User: I'm studying a 63-residue minibinder against a bacterial adenylate kinase and want to learn what makes it better or worse. Here are the two sequences.
Target, adenylate kinase: MMAKVVYVTGAPAAGKSSTVARLREADPTIQIFEYGARLTEMVKARIADVRSQDDIRTHSALLIRPEDIVEMDRRLLEFVDEHRGRRTVLIDSHPVTKESYGFRITAFSTEQIRALNPDEVWVFFAGPQETRRRISEAPGGRPIISEEEARMHTTIQASVAATYGIMAPSPVYLFDTEQDRDTLLLRLQERLR
Starting binder: SEDDEILAILIEILEILKDIYENGDLSDEEAIDVAELMLATQDKYFEVLGEEDDEVYQIMGFR

Structure prediction before any mutation:
């Protein structure tokens, strides 16, 4: 049994978080690097420190600084290196965000993907109609997006993931979360064996 | 429900703050004030929701 490093992504409402949660429930030894959550905590600590020192400067006033990304990327590599070969590692990251002008891609470089050396890249997706339904039915109060926006976000996420697959190189698997949840879980577990 | 109404308001606030942060002509002090409000709004959202939400991280611009 060979422990894998897997890069995992998906557009909003793609079913990634719930699917990963079920996978971790079934195998608590899985190590997950939740990039957004960890970056949030780092940024909170930095801003609290700036405020407590009353030392406000242009770079220190940024919500996310380039240096925060450099440090988080360093921590990610350490995390992967610590667990590689011993525990399954899931890297949970969102390289495509929706912005007022459209979309922004903040992808890892070729060098970074090669250093992370993922064995597989997973993309979770759902159709645009199902994505809209999930957003409308979720407790989160998020605005309804158009089918075109949902399709575009999903497609761009998959495109970035495919690019990572070329860079690594590694196979890229696209998992439809509209399928039966138990069947999907078994398929993911098969990939991790 | 009352929680769903609160969550919707918090998302609207977060999106307004992000727009101000990105598109406002803010002083350095104003920018850090807005950044703190964004983080506090995110924290309150997760508190009311009872869990973290990847989509909120994407609103914040977190990779």
């Amino acid at each position: 049994m060979m422990a894998k490093v897997v890069y995992v992504t998906g557009a909003p409402a793609a079913g990634k978080s719930s699917t990963v949660a079920r996978l971790r429930e079934a195998d608590p030894t899985i190590q997950i690097f939740e990039y957004g959550a960890r970056l949030t905590e780092m940024v909170k600590a930095r801003i609290a420190d700036v405020r407590s020192q009353d030392d406000i400067r242009t770079h220190s006033a940024l919500l996310i600084r380039p240096e925060d990304i450099v440090e988080m990327d360093r921590r990610l590599l350490e995390f992967v290196d610590e667990h590689r070969g011993r525990r399954t590692v899931l890297i949970d990251s969102h390289p495509v965000t929706k912005e007022s002008y459209g979309f922004r891609i903040t992808a890892f470089s070729t060098e970074q993907i090669r250093a992370l050396n993922p064995d597989e890249v997973w993309v979770f997706f759902a159709g645009p109609q199902e994505t809209r339904r999930r957003i409308s039915e979720a407790p989160g109060g998020r605005p309804i997006i158009s089918e075109e926006e949902a399709r575009m976000h999903t497609t761009i996420q998959a495109s970035v993931a495919a690019t990572y697959g070329i860079m690594a190189p590694s196979p890229v698997y696209l998992f439809d979360t509209e399928q039966d949840r138990d069947t999907l879980l078994l398929r993911l577990q098969e990939r991790l064996r | 429900s009352e929680d769903d109404e609160i969550l919707a308001i918090l998302i609207e606030i977060l999106e307004i703050l992000k727009d101000i942060y990105e598109n406002g002509d803010l002083s350095d002090e104003e920018a850090i004030d807005v950044a703190e409000l964004m983080l506090a709004t995110q924290d309150k959202y997760f508190e009311v929701l009872g869990e973290e939400d990847d989509e909120v991280y994407q609103i914040m611009g977190f990779r």
Where does the binder sit?

Advisor: It has three helices and a short C-terminal tail. Helix 1 runs along target loop residues G140, G141 and E99. Helix 2 lies over a patch with a nonpolar part (I47, I56, A61, L63) and two positive charges (K44, R51). Helix 3 reaches K16, S17, H94 and R142, and the tail lies near Y35, L39 and T40. Poses and outcomes alike are computed, not measured: each swap's effect is inferred from how a structure prediction model rates the interface. Whether any of these designs really binds is unknown.

User: Round one changes the starting design, our first reference: D43->W in helix 2 and F62->Y in the tail. What happens?

Advisor: Predicted binding is weaker, so the reference stays. In it, binder D43 forms a salt bridge with target K44, and F62 packs on target L39, T40, L63 and I64. The new pair gets no reliable placement, so its contacts can't be read. Tryptophan carries no charge to pair with K44, which may contribute, but the two swaps can't be separated.

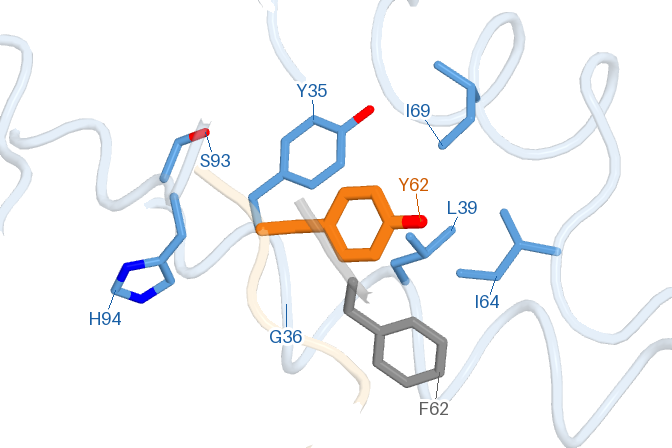
Binder F62->Y, laid onto the earlier design's pose, with the old side chain gray, the new one orange and target residues including L39 and I64 blue. In every panel, a dashed line is a polar contact in that particular model; the description keeps to bonds found in a majority of the models.

User: Next, on the same reference: L7->M in helix 1, I32->Y in helix 2 and E52->L in the loop before helix 3.

Advisor: This trio is predicted to destabilize the complex, and the reference is unchanged. Binder L7 packs on target G140, I32 sits on I47, I56 and A61, and E52 lies near E34, a like charge. Removing that E52 charge brings no net gain here. One plausible factor is that tyrosine puts a polar hydroxyl into I32's nonpolar surroundings. The model is unsure of the new pose, so this remains a guess.

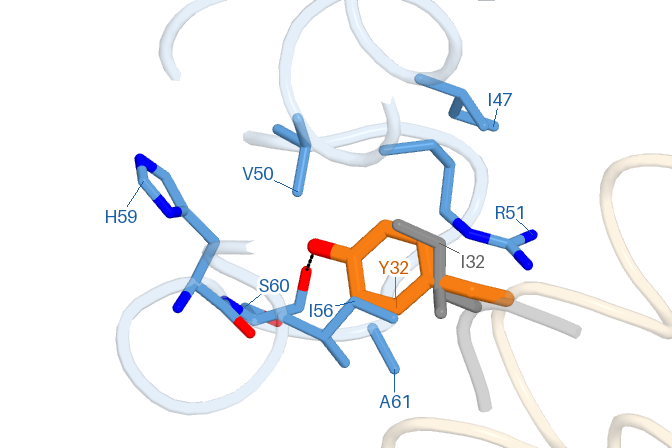
Binder I32->Y beside target I47, V50, R51, I56, H59, S60 and A61.

User: What about I11->A in helix 1 together with I32->E in helix 2?

Advisor: Predicted binding is much weaker, and the reference stands. Binder I11 only grazes target G140, G141 and P143, whereas I32 packs on I47, I56 and A61. Glutamate would bring a negative charge to that nonpolar spot, a likely problem, though the I11 swap came with it. No dependable new contacts emerge.

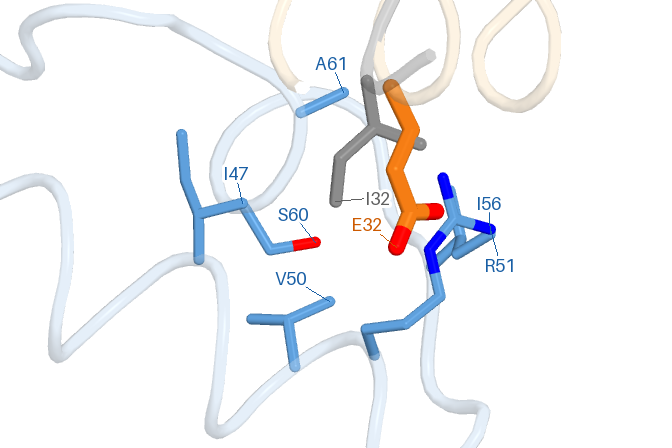
Binder I32->E, laid onto the earlier design's pose, near target I47, V50, R51, I56, S60 and A61.

User: Now a single swap on that reference, back in the tail: F62->M.

Advisor: Predicted binding is stronger, and this design becomes the reference. M62 still packs on target L39, T40 and I64; it gains G36 and gives up L63. The backbone hydrogen bond from binder G61 to target R104 is lost. Methionine is nonpolar like phenylalanine, which probably lets it keep most of the old contacts, but they don't show why it does better.

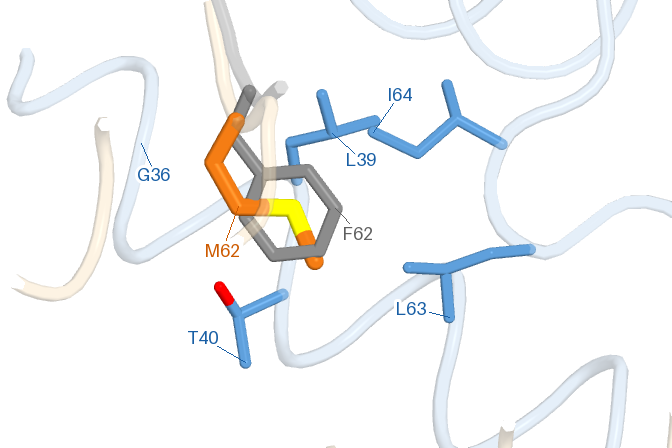
Binder F62->M with target G36, L39, T40, L63 and I64.

User: With M62 in place, the next round takes Y45->H in helix 2, D53->M in the loop and E55->A in helix 3.

Advisor: The combination is predicted to destabilize the complex strongly, so the M62 design remains the reference. There, binder D53 and E55 both form salt bridges with target R142, E55 also packs on P12, and Y45 lightly touches P139, G140 and R142. Methionine and alanine are uncharged, so R142 would lose both partners, a reasonable suspect. The share of each swap is unknown, and the modelled pose is too uncertain to read.

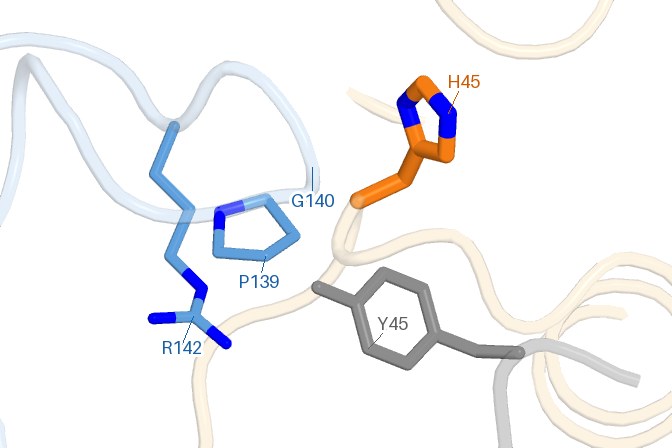
Binder Y45->H, laid onto the earlier design's pose, with target P139, G140 and R142.

User: Try A31->R and D33->T in helix 2, plus R63->Q at the very end of the tail.

Advisor: This set is predicted to stabilize the complex, and it is carried forward as the new reference. R31 now packs on target A61, which A31 merely brushed. T33 replaces D33's salt bridge to R51 with a hydrogen bond. Q63 gives up R63's salt bridge with D73 and its packing on Y35 and F108, but packs on H94 and T106 and shares a backbone-to-backbone hydrogen bond with H94. Nearby, binder I32 gains I47 and V50 while losing A61. Arginine's greater length may explain the fuller contact at A61; which swap drives the gain is unresolved.

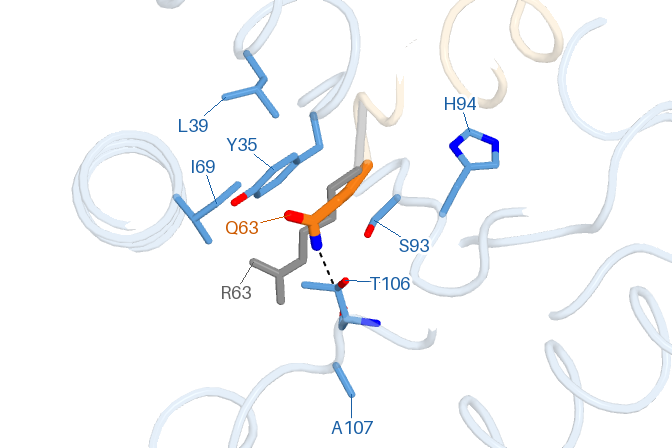
Binder R63->Q among target Y35, L39, I69, S93, H94, T106 and A107.

User: From this reference, A8->V in helix 1 and Y57->R in helix 3?

Advisor: Much weaker predicted binding, and no change of reference. Binder A8 packs on target G141, and Y57 on G36, A37 and T40. Arginine swaps an aromatic ring for a positive charge, which may suit those small neighbours less well. Valine at 8 could also be at fault, and the model offers no firm new contacts to decide between them.

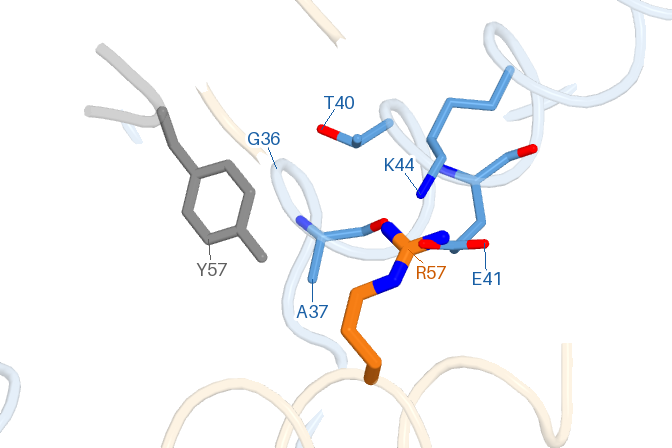
Binder Y57->R, laid onto the earlier design's pose, by target G36, A37, T40, E41 and K44.

User: Then E15->R and Y21->M in helix 1, with E36->I in helix 2.

Advisor: Predicted binding drops sharply, and the reference holds. R15 only grazes target K98 and P143, where E15 had no steady contact. M21 loses Y21's hydrogen bond to the backbone of L63 and keeps just light contact with L63 and A61. I36 still packs on I47 and R51, but without E36's salt bridge to R51. Binder E29 and T33 also lose their polar contacts with R51. An uncharged isoleucine can't pair with R51, a probable part of the loss, though three swaps are mixed here.

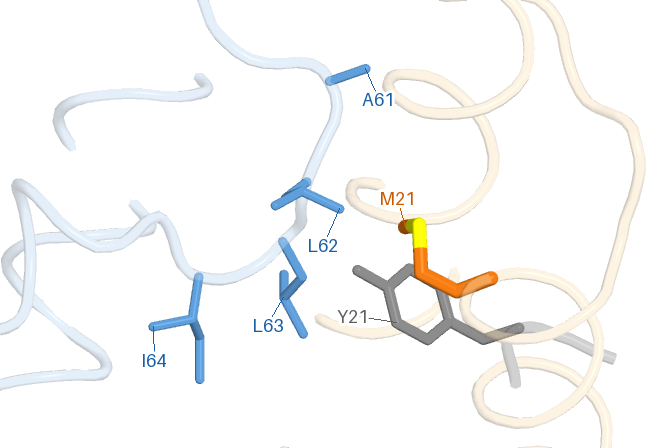
Binder Y21->M with target A61, L62, L63 and I64.

User: I11->A again, this time with E55->Y in helix 3?

Advisor: Far weaker, by prediction; the reference is kept. Binder I11 barely meets target G140, G141 and R142, while E55 packs on P12 and R142 and forms a salt bridge with R142. Tyrosine lacks the negative charge for that bridge, which may matter most, but the pairing prevents a firm verdict. The new arrangement is not predicted with confidence.

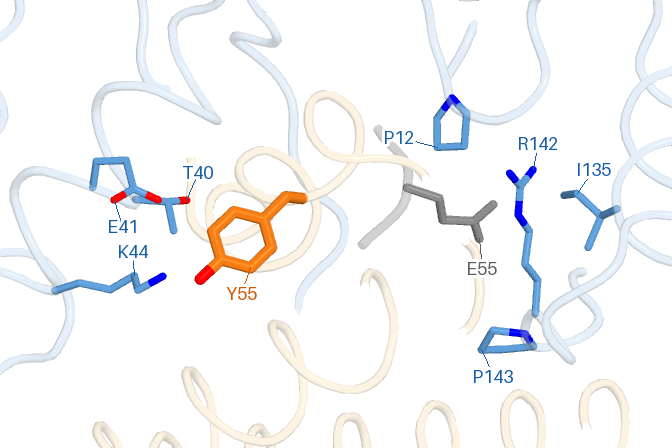
Binder E55->Y, laid onto the earlier design's pose, near target P12, T40, E41, K44, I135, R142 and P143.

User: Position 43 in helix 2 comes up alone now: D43->L.

Advisor: On its own, this swap is predicted to destabilize the complex badly, and the reference is retained. Binder D43 holds a salt bridge with target K44. Leucine has no charge to replace it, the likeliest reason for the loss. What L43 would touch instead is unclear.

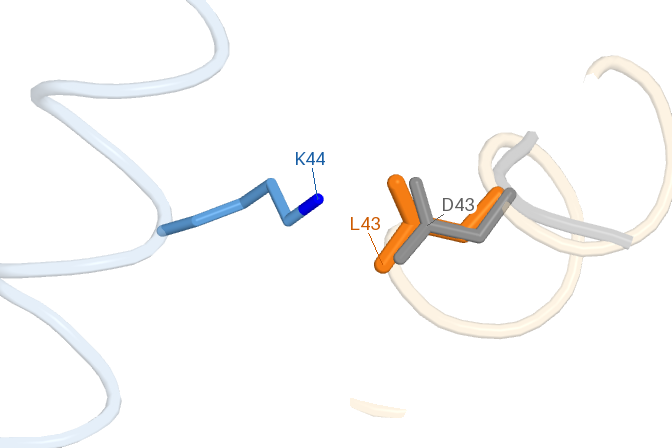
Binder D43->L, laid onto the earlier design's pose, facing target K44.

User: A gentler-looking pair: A8->Q in helix 1 and E36->D in helix 2.

Advisor: Predicted binding is weaker, though not drastically, and the reference stays put. Q8 packs on target G140 instead of G141. D36 keeps the salt bridge with R51 and the packing on I47, but no longer packs on R51, perhaps because aspartate is shorter. Binder E29 trades its own salt bridge with R51 for packing on I56. Other contacts come and go, so the cause isn't clear-cut.

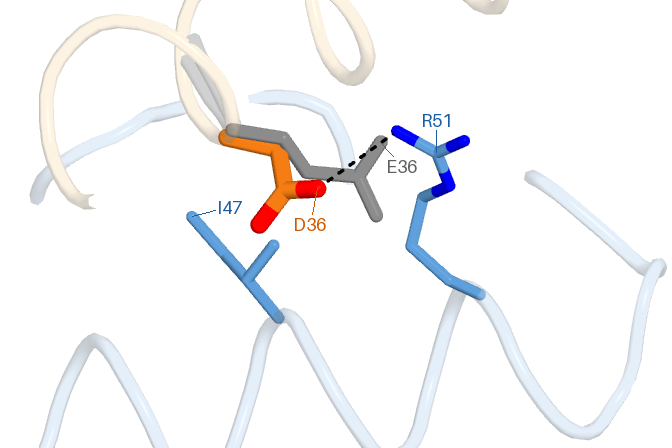
Binder E36->D with target I47 and R51.

User: And D54->Y alone, in helix 3?

Advisor: It is predicted to weaken binding greatly, so the reference is untouched. Binder D54 forms a salt bridge with target K16, hydrogen bonds to S17 and packs on H94, despite lying near the like charge of D92. Tyrosine is bulkier and uncharged, so it can't keep the bridge to K16, which plausibly accounts for the drop. The model finds no convincing pose for it.

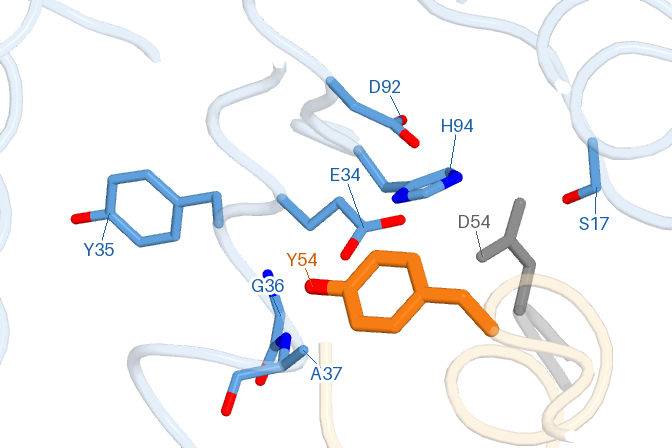
Binder D54->Y, laid onto the earlier design's pose, around target S17, E34, Y35, G36, A37, D92 and H94.

User: Two aromatics next: Y21->W in helix 1 and Q58->F in helix 3.

Advisor: Predicted binding is much weaker, leaving the reference as it was. Binder Y21 packs on target L62 and L63 and hydrogen bonds to the backbone of L63; Q58 packs on H94. Tryptophan is larger and lacks tyrosine's hydroxyl, a possible reason, but Q58's swap may be to blame instead. The new contacts stay undefined.

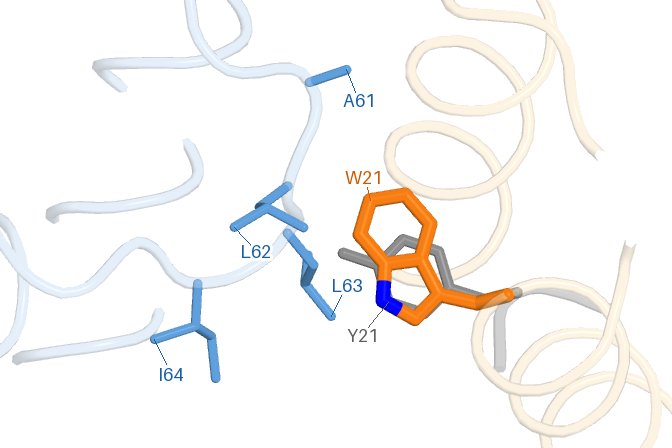
Binder Y21->W, laid onto the earlier design's pose, with target A61, L62, L63 and I64.

User: How about a small trim in helix 2, L39->V by itself?

Advisor: Small as it looks, it is predicted to destabilize the complex strongly, and the reference remains. Binder L39 packs on target K44 and L63. Valine is also nonpolar but smaller, so it may fill that spot less well. The size of the drop is more than those two contacts readily explain, and the modelled pose is unreliable.

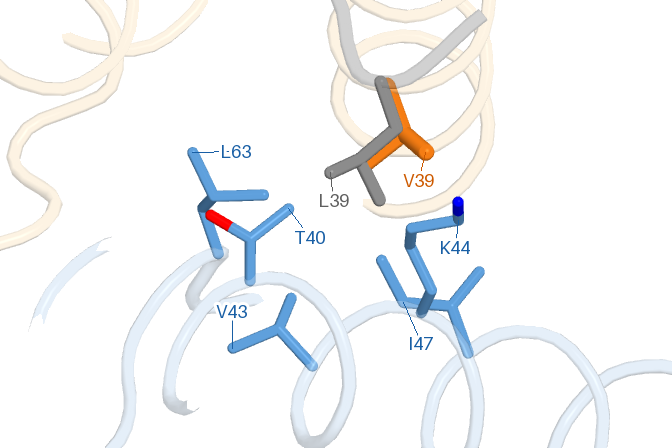
Binder L39->V beside target T40, V43, K44, I47 and L63.

User: E15->L in helix 1 with Q42->M in helix 2?

Advisor: Predicted binding is stronger, and this pair joins the reference. L15 packs on target P143, where E15 had no steady contact, and M42 packs on T40, which Q42 only skimmed. Elsewhere, binder L49 gains packing on P139 and E55 a hydrogen bond to the backbone of A13, while Y21 loses L62. Both new side chains are nonpolar, which may favor the added packing; their separate shares are unknown.

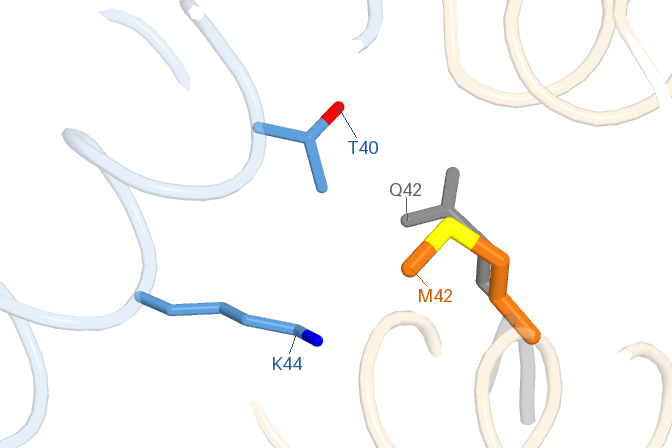
Binder Q42->M near target T40 and K44.

User: On the updated reference, I11->G in helix 1, D28->W in helix 2 and Q63->H in the tail.

Advisor: These three together are predicted to destabilize the complex severely, so the reference is not replaced. Binder I11 packs on target R142. D28 hydrogen bonds to T58 and packs on A61. Q63 packs on Y35, I69 and T106 and shares a backbone-to-backbone hydrogen bond with G36. Glycine has no side chain to cover R142, one possible cost among three, and no trustworthy new pose shows which weighs most.

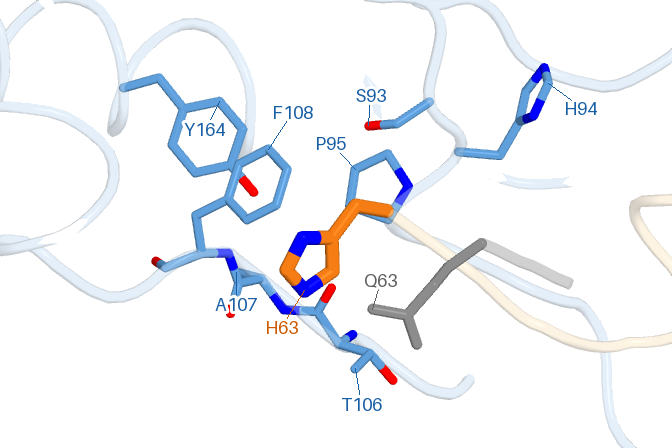
Binder Q63->H, laid onto the earlier design's pose, near target S93, H94, P95, T106, A107, F108 and Y164.

User: And Y45->L in helix 2, alone?

Advisor: Predicted binding is weaker, and the reference stays. Binder Y45 hydrogen bonds to the backbone of target P139, while L45 makes no steady contact with the target. Leucine's side chain can't hydrogen bond, which likely explains the loss.

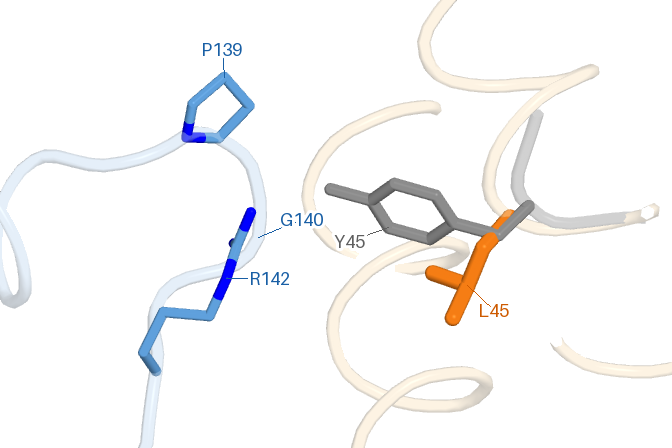
Binder Y45->L with target P139, G140 and R142.

User: So which design comes out on top overall?

Advisor: The one carrying F62->M, A31->R, D33->T, R63->Q, E15->L and Q42->M. Its predicted binding is far stronger than the start's, and its modelled interface is confident.
Best design: SEDDEILAILIEILLILKDIYENGDLSDEERITVAELMLATMDKYFEVLGEEDDEVYQIMGMQ

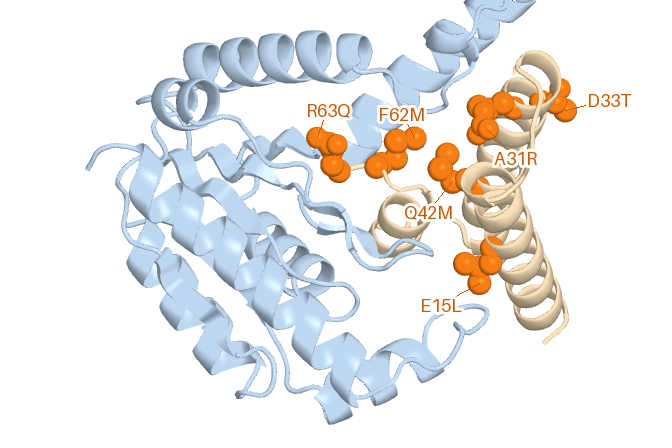
The whole complex, with the target pale blue, the binder pale orange and the side chains that differ from the start shown as orange spheres.

User: What does this target want from a binder, then?

Advisor: The predictions favor negative charges placed against its positive ones. The clearest cases are D43 facing target K44 and D54 facing K16, since losing either charge in a single swap costs a lot. E36 facing R51, and D53 and E55 facing R142, fit the same pattern, but their swaps came in company.

In the middle of helix 2, keep nonpolar side chains of the right size. L39 is the firm case, as even valine is predicted to be much worse. At I32, tyrosine and glutamate both appear in losing sets, so a polar group there looks unwise. In the tail, methionine at 62 is favored over phenylalanine; tyrosine was tried only alongside D43->W.

At the edges, Y45 earns its place through a hydrogen bond that leucine can't make. Y21 makes a similar one to L63, and both its replacements sit in losing sets. L15 against P143 and M42 against T40 are favored as a pair, as are R31, T33 and Q63 as a trio, so their individual worth is open. I11, A8, Y57 and Q58 are best left alone until tested singly.

Above all, avoid removing a paired charge, and don't assume a small trim is harmless.